What a fungal ATPase surface asks of a small binder

Our target is an AAA+ ATPase domain-containing protein from the Fusarium incarnatum-equiseti species complex, and the chain used here may be just one domain of it. AAA+ proteins typically use ATP to power mechanical work on other molecules. Everything below is computed, not measured: models generated the complexes, and scoring those interfaces gave the predicted effects on binding.

Target sequence: MGELRPGPIIHINGHPGVGKSTIAKRLTELFPHLMLVHDKLFTDLTDALVPRDTEDYFKVCDNFVAASFQPIQYSEETFDLGYIFTDFMPNDEQGRVSMREYIREAAIPDDRQREFIAFTLICEEQENVRRLIFPERQQSGKLTDPEVLRDERTKDCQHDYLGDCHHIIDVTHLEVDAAALAIARRVGLQLG

Starting binder sequence: MKLREIMKSKSKLGNTYILYLTDKGNYEYYKEKDGKRELLYEEPSARAIFRKHPMFADYFFSD

Co-folded model of the target and the binder:
């Protein structure tokens, strides 16, 4: 019998328009034990309760995020499941705090520590702009303005302090399947 | 001064929020209610604004 290990926590970071959601969704199709937890889930729930300009909006949203880790950490049925989180998280102090929170949550409880593996998807500017303006992004109310994107690209989203648990994948010339499999390989997942 | 409107939306509380990109390359974020306009934030990045006020956070943080 091999050792039983809990499923990993996978974090996928990158600038808007690099394809994080599309690649993460494809990962869950290729590996059905992976669950996708994108940040829009929490804002949609919070939006159902309070307007965005409510003073406590962030506090309400943060409470839902915190509650979501309860089943990840303690449910018997989730032990074998892996979890993918997608973000745009610049390499600044707030981003570093948030990444440390993910690492801490993955390690709770002590007898069920999950491996935390972080990815930054990078994309050459011209291709990032091409992907940014896809019609389905406009229909979803996402950033499609290239000038705003170029400005945001001046901000590094690579978290070099994460060391061996952080991987950079250039997706400029990768189809969705190839990008998803590149992530899977580094997590230790194989089709089959 | 030239202002390029990036986002504009009205909340259910009746406030209208507008994000502008200025010709200096920084962002100005306004609140309007009852014909009155107030500058809430002026920041070098839109992300810095939406960490403080999440009206358009999905625009920037969702893939």
């Amino acid at each position: 019998m091999g050792e039983l290990r809990p499923g990993p926590i996978i974090h996928i970071n990158g600038h808007p328009g690099v394809g994080k959601s599309t690649i993460a969704k494809r990962l869950t199709e290729l590996f059905p034990h992976l669950m996708l937890v994108h940040d829009k889930l929490f804002t949609d729930l919070t939006d159902a309760l309070v307007p965005r300009d409510t003073e406590d909006y962030f506090k309400v949203c943060d409470n839902f995020v915190a509650a979501s880790f309860q089943p990840i950490q303690y449910s018997e049925e989730t032990f074998d499941l892996g979890y993918i989180f997608t973000d745009f998280m610049p390499n600044d102090e707030q981003g570093r705090v948030s990444m440390r929170e993910y690492i801490r949550e993955a390690a709770i409880p002590d007898d069920r520590q999950r491996e935390f593996i972080a990815f930054t998807l990078i994309c050459e500017e011209q291709e990032n702009v091409r992907r940014l303006i896809f019609p389905e992004r406009q229909q979803s109310g996402k950033l499609t303005d290239p000038e705003v994107l170029r400005d945001e690209r001046t901000k590094d989203c690579q978290h070099d302090y994460l060391g061996d648990c952080h991987h950079i994948i250039d997706v400029t010339h990768l189809e969705v399947d190839a990008a998803a499999l590149a992530i899977a390989r580094r997590v230790g997942l194989q089709l089959g | 001064m030239k202002l390029r409107e990036i986002m504009k939306s009205k909340s259910k509380l009746g406030n209208t929020y507008i994000l502008y990109l200025t010709d200096k390359g920084n962002y100005e974020y306004y609140k309007e209610k009852d014909g009155k306009r107030e500058l809430l934030y002026e920041e070098p990045s839109a992300r810095a604004i939406f960490r403080k006020h999440p009206m358009f956070a999905d625009y920037f943080f969702s893939d």

How does the starting design sit? It is a 63-residue minibinder with three strands and two helices. On strand 1, binder Arg4 forms salt bridges with target Asp145 and Glu147, while binder Ile6 rests against target Val148. Binder Ser11, Asn15 and Tyr17 all hydrogen-bond to target Asp53. On strand 3, binder Tyr27 meets target Asp151. From helix 1, binder Arg47 reaches target Phe88 and Pro90, and binder Arg51 pairs with target Asp92. Near the end, binder Asp58 bridges target Lys40 and Arg52, binder Tyr59 covers target Lys142 and Leu143, and binder Asp63 reaches the target loop around Lys20. This design is the parent, the running best against which each new design is compared.

Would a design with Asn15→Tyr and Asp58→Tyr be predicted to bind the target weaker than the parent, or stronger? Weaker, most likely, so the parent stays. Asn15 hydrogen-bonds to target Asp53, but Tyr15 finds no steady partner on the target. Asp58 holds salt bridges with target Lys40 and Arg52, while Tyr58 only grazes target Thr43. Tyrosine carries no negative charge to offer those two basic residues, which may contribute, but the pair doesn't tell us which swap matters more.

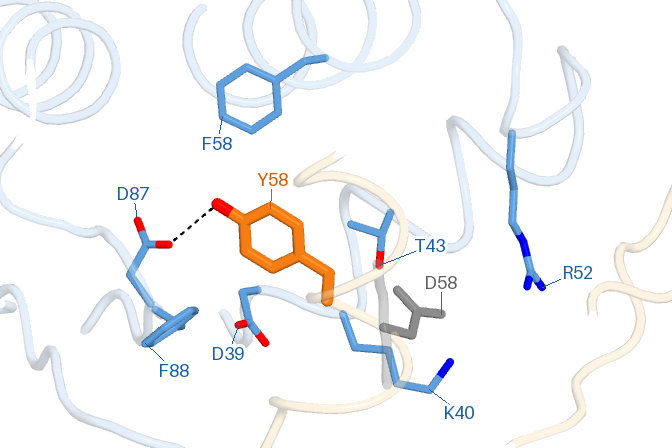
Asp58→Tyr, with the old side chain in gray, the new one in orange and target residues Asp39, Lys40, Thr43, Arg52, Phe58, Asp87 and Phe88 in blue. Each close-up shows one of several predicted models, with close polar atoms joined by dashes; the description keeps to bonds found in a majority of the models.

Does Ser45→Tyr gain or lose predicted affinity compared with the parent? Neither; predicted affinity is conserved, and the parent stays. Ser45 sits in a loop, lightly touching target Glu152 and Lys155. Tyr45 lies against both and adds target Asp156. The larger ring plausibly explains the wider contact, but that contact brings no predicted benefit.

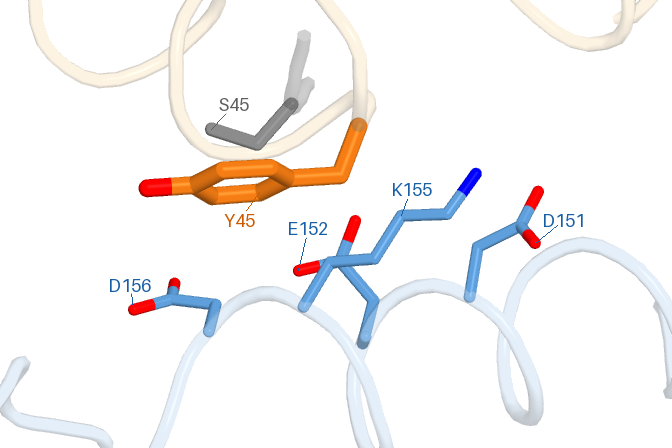
Ser45→Tyr beside target residues Asp151, Glu152, Lys155 and Asp156.

Suppose we only have budget for variants predicted to improve binding. Does Phe60→Leu qualify? It doesn't; predicted binding is flat, and the parent is kept. On helix 2, Phe60 packs against target Val148, whereas Leu60 settles against target Phe88 and Glu152. Binder Asp63 also gains a backbone hydrogen bond to target Lys142. Both side chains are greasy, which may be why one can stand in for the other.

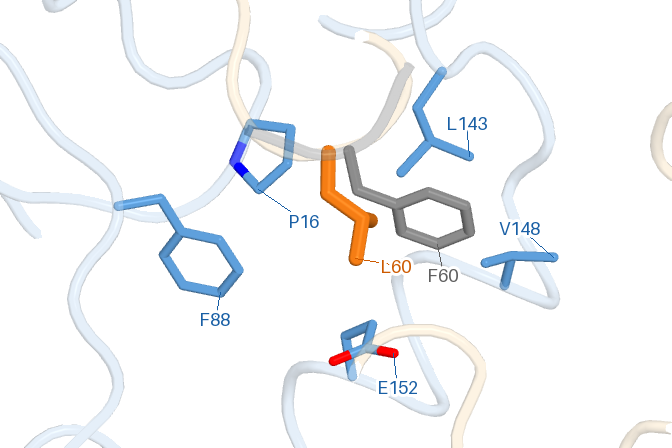
Phe60→Leu with target residues Pro16, Phe88, Leu143, Val148 and Glu152.

Would Ile6→Phe be predicted to leave the design weaker than the parent, or stronger? Probably neither; the two are predicted to be roughly equal, and the parent stays. Ile6 and Phe6 both pack on target Val148, a sensible match of nonpolar groups. Around them, binder Pro44 picks up target Lys155 and binder Asp63 a backbone bond to target Lys142, while binder Leu21 lets go of target Glu147 and binder Tyr27 loses its hydrogen bond to target Asp151.

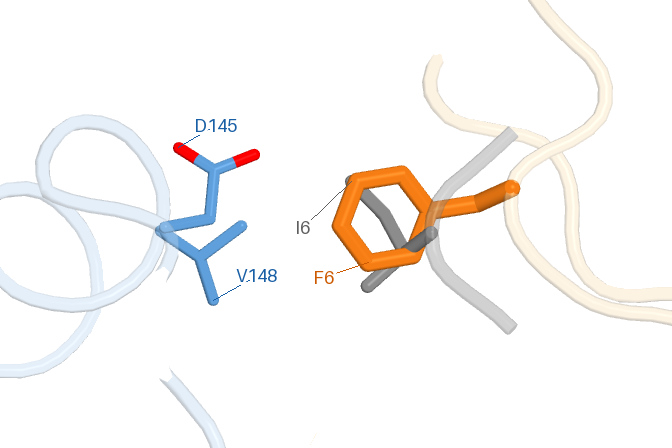
Ile6→Phe with target residues Asp145 and Val148.

What of Pro44→Tyr together with Pro54→Met: is predicted affinity gained or lost? Neither; it is predicted to hold level, and the parent remains. Pro44 has only light contact with target Asp151 and Lys155; Tyr44 packs on Lys155 and bonds to it through its backbone. Met54 keeps what Pro54 had, a backbone hydrogen bond to target Arg52 and packing on target Tyr57 and Phe58. Since both residues at 54 are nonpolar, that continuity makes sense.

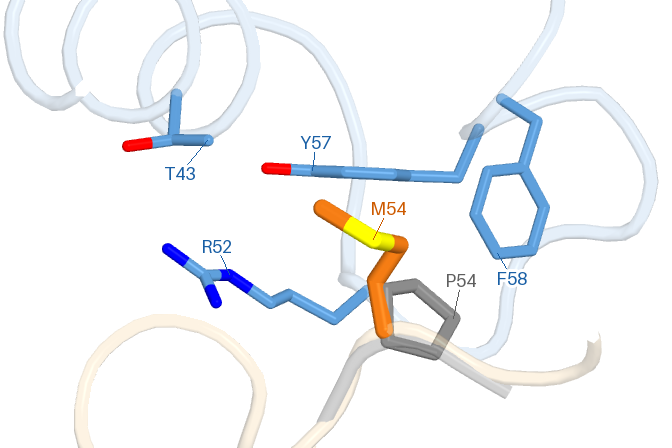
Pro54→Met with target residues Thr43, Arg52, Tyr57 and Phe58.

If only predicted improvements are worth paying for, does Ser11→His make the list? It doesn't; binding is predicted to go down, and the parent stays. Ser11 is a small residue on strand 1, hydrogen-bonded to target Asp53. With His11 the model doesn't commit to one arrangement, so its new contacts can't be read. Histidine is much bulkier than serine, and a lack of room is one possible reason.

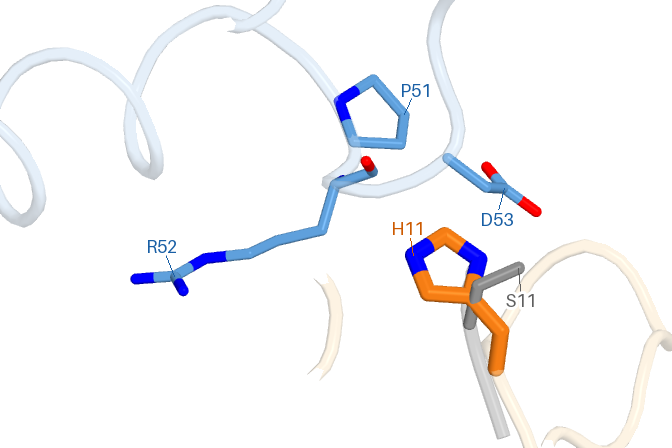
Ser11→His with target residues Pro51, Arg52 and Asp53.

Would Arg4→Leu plus Arg47→Glu be predicted to bind weaker than the parent, or stronger? Much weaker, most likely, and the parent is retained. Arg4 forms salt bridges with target Asp145 and Glu147; Arg47 packs on target Phe88 and Pro90 and hydrogen-bonds to the backbone of Phe88. The altered complex has no trustworthy geometry, so we reason from what was there. Two positive charges leave an acidic neighborhood and one negative charge arrives, a likely handicap, though the swaps can't be judged separately.

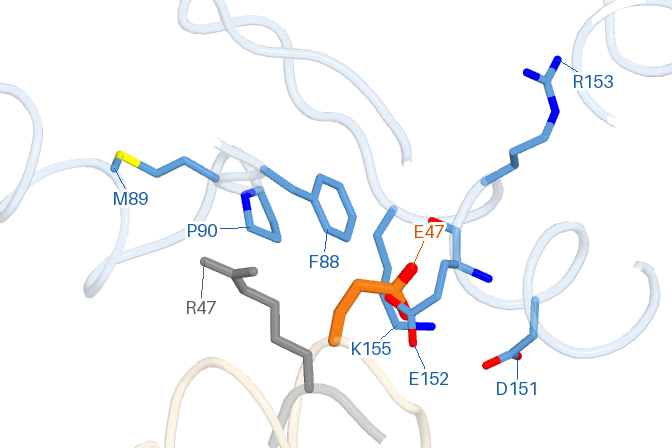
Arg47→Glu, laid onto the parent's pose, with target residues Phe88, Met89, Pro90, Asp151, Glu152, Arg153 and Lys155.

Is the design with Ile6→Tyr and Ser45→Glu predicted to gain affinity, or lose it? It is predicted to lose a great deal, and it isn't carried forward. Ile6 packs on target Val148, and Ser45 lightly touches target Glu152 and Lys155. No reliable placement emerges for Tyr6 or Glu45. A negative charge near target Glu152 could repel, but Tyr6 could equally be at fault.

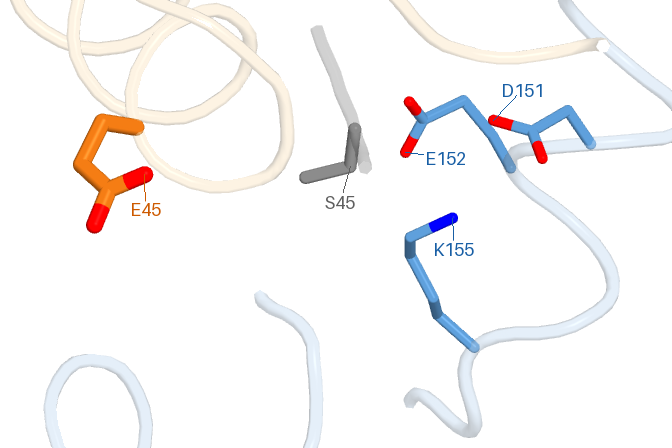
Ser45→Glu, laid onto the parent's pose, with target residues Asp151, Glu152 and Lys155.

With money only for binders predicted to be better, does His53→Lys qualify? It doesn't; predicted binding goes down, and the parent stays. His53, in the loop between the helices, packs on target Asp53. Lys53 loses that and just brushes target Phe58. On charge alone, lysine should suit an aspartate, so the loss may instead reflect the missing flat ring.

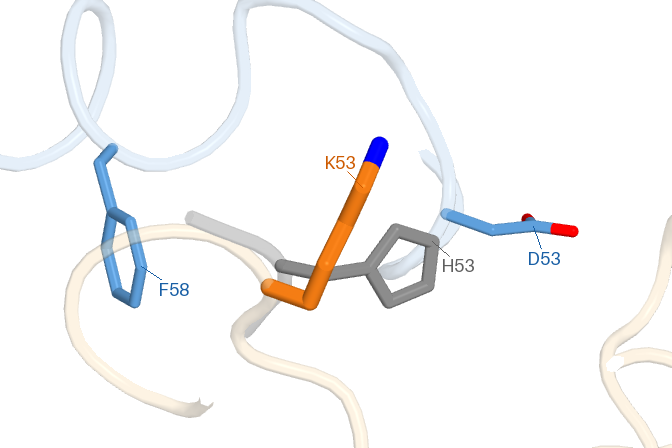
His53→Lys with target residues Asp53 and Phe58.

Would Arg51→Leu with His53→Arg be predicted to come out weaker than the parent, or stronger? Weaker, most likely, so we keep the parent. Arg51 pairs with target Asp92 and also bonds to and packs on target Gln94; His53 packs on target Asp53. The new complex is too uncertain to show replacements for these contacts. Leucine can't form a salt bridge with Asp92, a plausible cost, but the two swaps arrive together and share the blame.

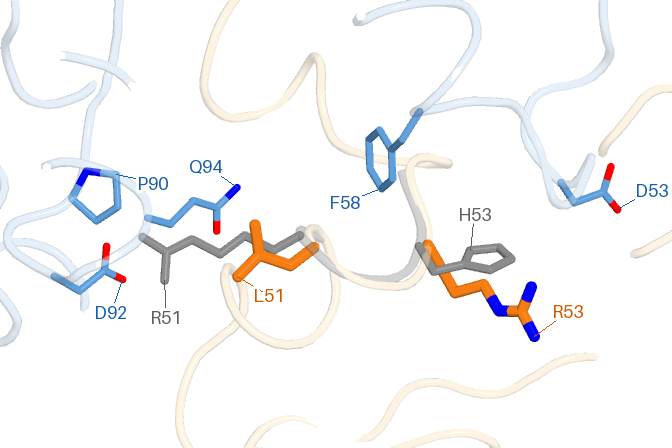
Arg51→Leu and His53→Arg with target residues Asp53, Phe58, Pro90, Asp92 and Gln94.

Does Leu21→Arg gain or lose predicted affinity compared with the parent? It is predicted to gain, and this design becomes the new parent. Leu21, on strand 2, merely packs on target Glu147. Arg21 keeps that packing and adds salt bridges with target Glu147 and Asp151. Positive charge facing two acids is the likely reason. Elsewhere, binder Lys12 now packs on target Pro51, and binder Asp63 gains a backbone bond to target Lys142.

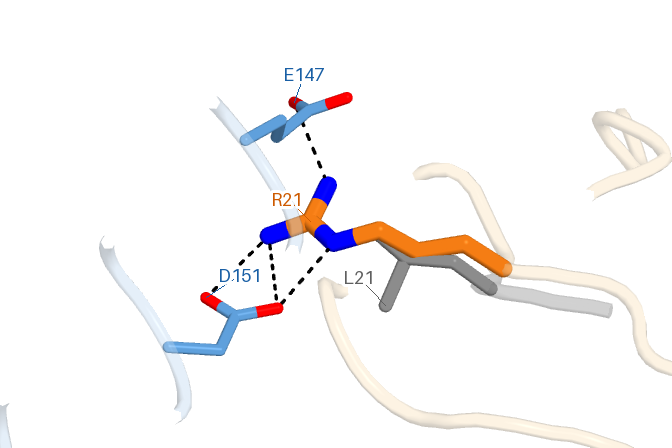
Leu21→Arg with target residues Glu147 and Asp151.

Is Asp58→Asn worth buying if we only want predicted improvements? It isn't; predicted binding is flat, and the parent stays. Asp58 forms salt bridges with target Lys40 and Arg52. Asn58 has no charge but keeps a hydrogen bond to Arg52, which may help it hold level. Binder Arg51 also loses its salt bridge with target Asp92 in this model, at no net predicted cost.

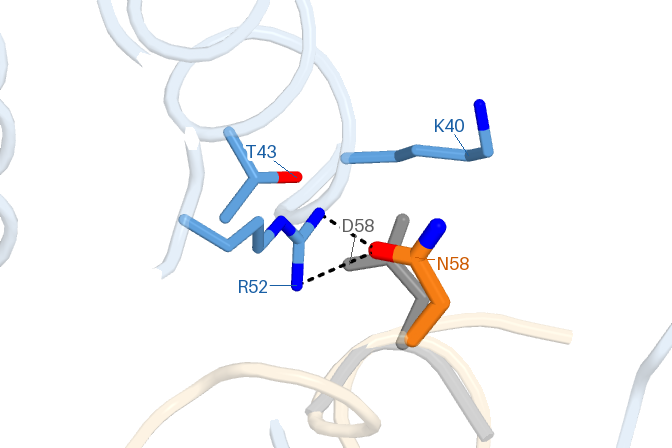
Asp58→Asn with target residues Lys40, Thr43 and Arg52.

Would Leu13→Arg and Arg47→His together be predicted to bind weaker than the parent, or stronger? Stronger, most likely, and this design is the parent from here on. Leu13 packs on target Pro51 and Asp53; Arg13 keeps Pro51, forms a salt bridge with Asp53 and hydrogen-bonds to target Thr54. His47 retains Arg47's packing on target Phe88 and Pro90 and its backbone bond to target Glu152, and adds packing on target Lys155. The new charge pairing at 13 probably helps, but nothing here separates it from the change at 47.

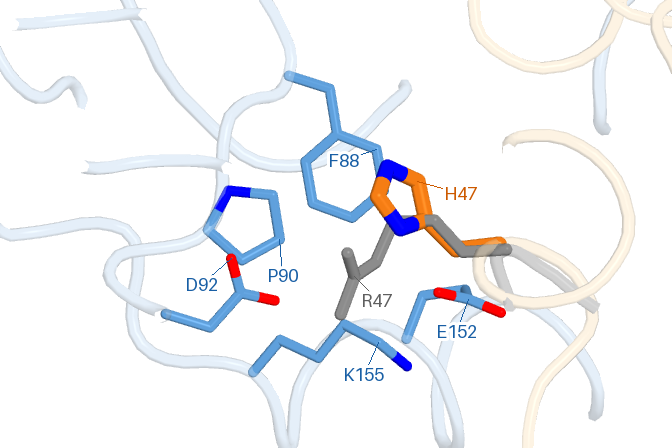
Arg47→His with target residues Phe88, Pro90, Asp92, Glu152 and Lys155.

Is His53→Val predicted to gain affinity or lose it? It is predicted to lose affinity, and the parent stays. As with lysine, the packing on target Asp53 disappears, leaving a faint touch on target Phe58. Valine has neither a ring nor a polar group to offer that aspartate, a reasonable explanation. A few bonds shift nearby, including binder Ser45 trading target Lys155 for Asp156.

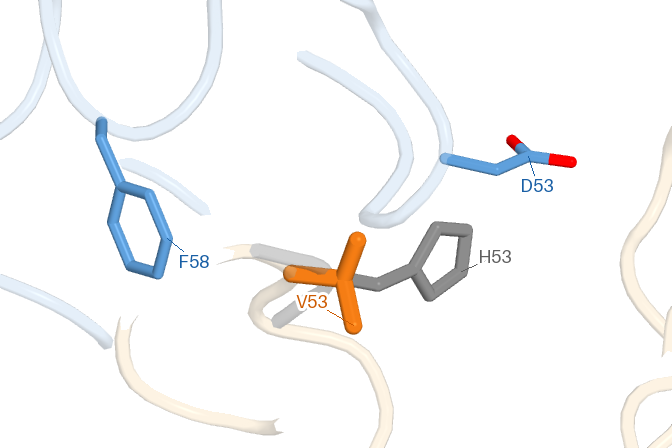
His53→Val with target residues Asp53 and Phe58.

If we fund only predicted gains, does Tyr17→Asp with Tyr27→Phe qualify? It doesn't; predicted binding falls sharply, and the parent remains. Tyr17 packs on and hydrogen-bonds to target Asp53; Tyr27 does the same with target Asp151 and also packs on Val148. The model gives no dependable view of the replacements. Asp17 would set a negative charge near Asp53, and that repulsion may matter, but the share owed to Phe27 is unknown.

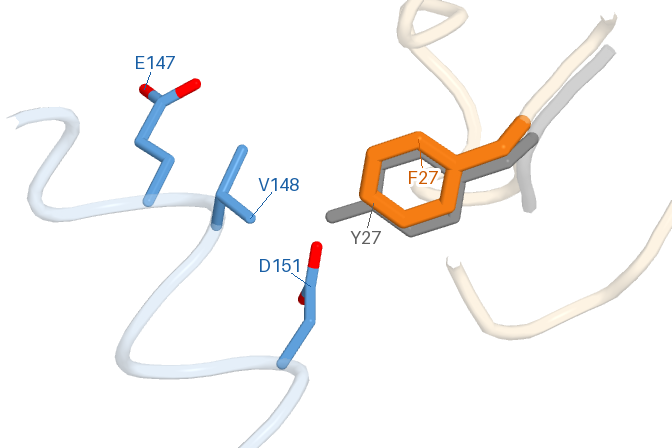
Tyr27→Phe with target residues Glu147, Val148 and Asp151.

Would Arg51→Tyr be predicted to come out weaker than the parent, or stronger? Weaker, most likely, so it goes no further. Arg51 forms a salt bridge with target Asp92 and packs on target Gln94. Tyr51 keeps only the packing on Gln94. Losing the charge that answers Asp92 is the likely reason, although binder Phe60 also shifts, leaving target Pro16 and Phe88 for Val148.

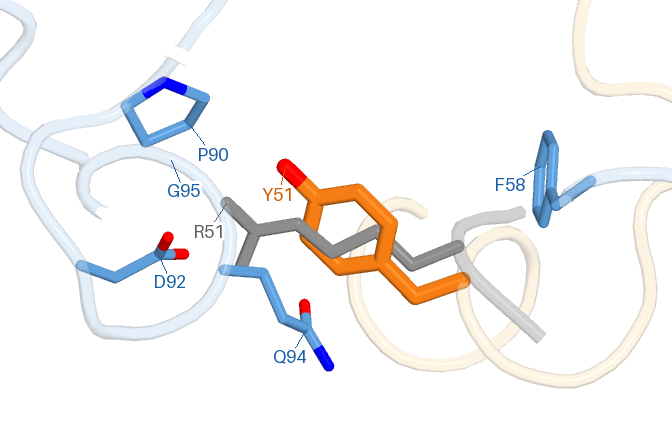
Arg51→Tyr with target residues Phe58, Pro90, Asp92, Gln94 and Gly95.

Is the design with Lys52→Asp and Phe61→Met predicted to gain or lose affinity? It is predicted to lose affinity, and the parent stays. Residue 52 scarcely meets target Phe58 either way, and Met61 packs on the same target residues as Phe61: Asp39, Lys40 and Thr43. Binder Asp58 even gains a salt bridge with target Lys40, while binder Asp63 loses packing on target Ser21. These contacts don't really explain the drop, nor which swap causes it.

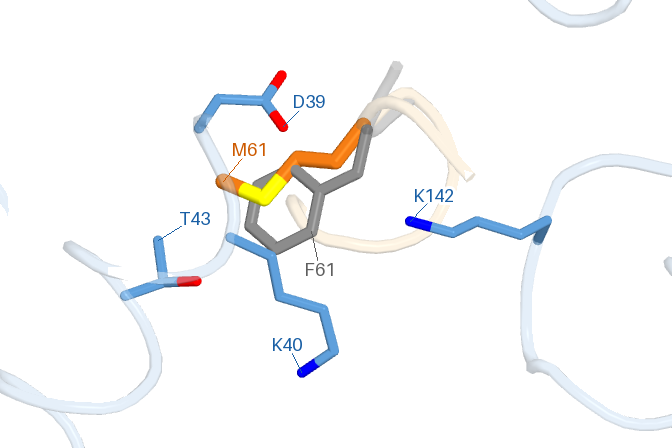
Phe61→Met with target residues Asp39, Lys40, Thr43 and Lys142.

If only predicted improvements count, does Tyr59→Trp qualify? It does; predicted binding goes up, and the design is carried forward. Trp59 holds what Tyr59 held: packing on target Lys142 and Leu143, and a backbone-to-backbone hydrogen bond with Leu143. Its larger aromatic surface may strengthen that packing. Binder Asp58 also regains target Lys40, though it sits near target Asp44 and Asp47, and binder His53 loses target Asp53.

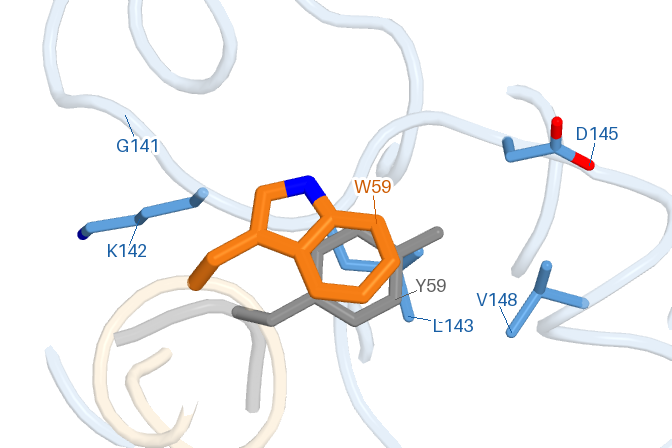
Tyr59→Trp with target residues Gly141, Lys142, Leu143, Asp145 and Val148.

That last design is the best overall. It combines Leu13→Arg, Leu21→Arg, Arg47→His and Tyr59→Trp, and it is predicted to bind far better than the start, through an interface modelled with confidence.

Final binder sequence: MKLREIMKSKSKRGNTYILYRTDKGNYEYYKEKDGKRELLYEEPSAHAIFRKHPMFADWFFSD

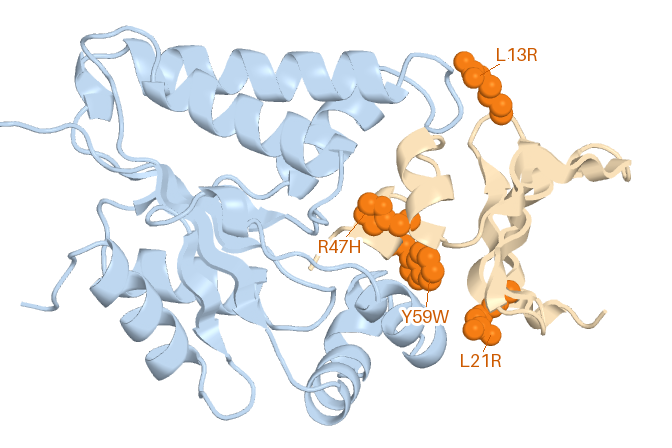
The whole final complex, with the target in pale blue, the binder in pale orange and the side chains that differ from the start as orange spheres.

So what does this target want from a binder? Above all, the predictions favor positive charge against its acidic patches. Arg21 is the clearest case, tested alone, facing target Glu147 and Asp151. Arg4 serves the same patch, but was only tested alongside a change at 47. Arg51, facing target Asp92, is worth keeping: tyrosine there is predicted to be worse, and so is leucine in a pair. Arg13 suits target Asp53, with the caution that it arrived together with His47.

Around target Asp53, the predictions also favor leaving Ser11 small, and keeping Asn15 and Tyr17, though those two were only changed in pairs. His53 is predicted to outdo lysine and valine, yet the best design lacks its contact with Asp53, so the reason remains open. At 59, a broad aromatic suits target Lys142 and Leu143, with tryptophan favored over tyrosine. At 47, histidine works beside target Phe88 and Pro90 in the predictions, in company with Arg13.

Some places are forgiving. Phenylalanine at 6, tyrosine at 45 and leucine at 60 each held level in the starting design, as did asparagine at 58 later on. More contact at such places doesn't guarantee more predicted affinity. What to avoid, as far as these predictions go, is giving up positive charge that faces the target's acids, crowding position 11, and, more tentatively, placing new negative charge at 17, 45 or 47, where every test came with a second swap.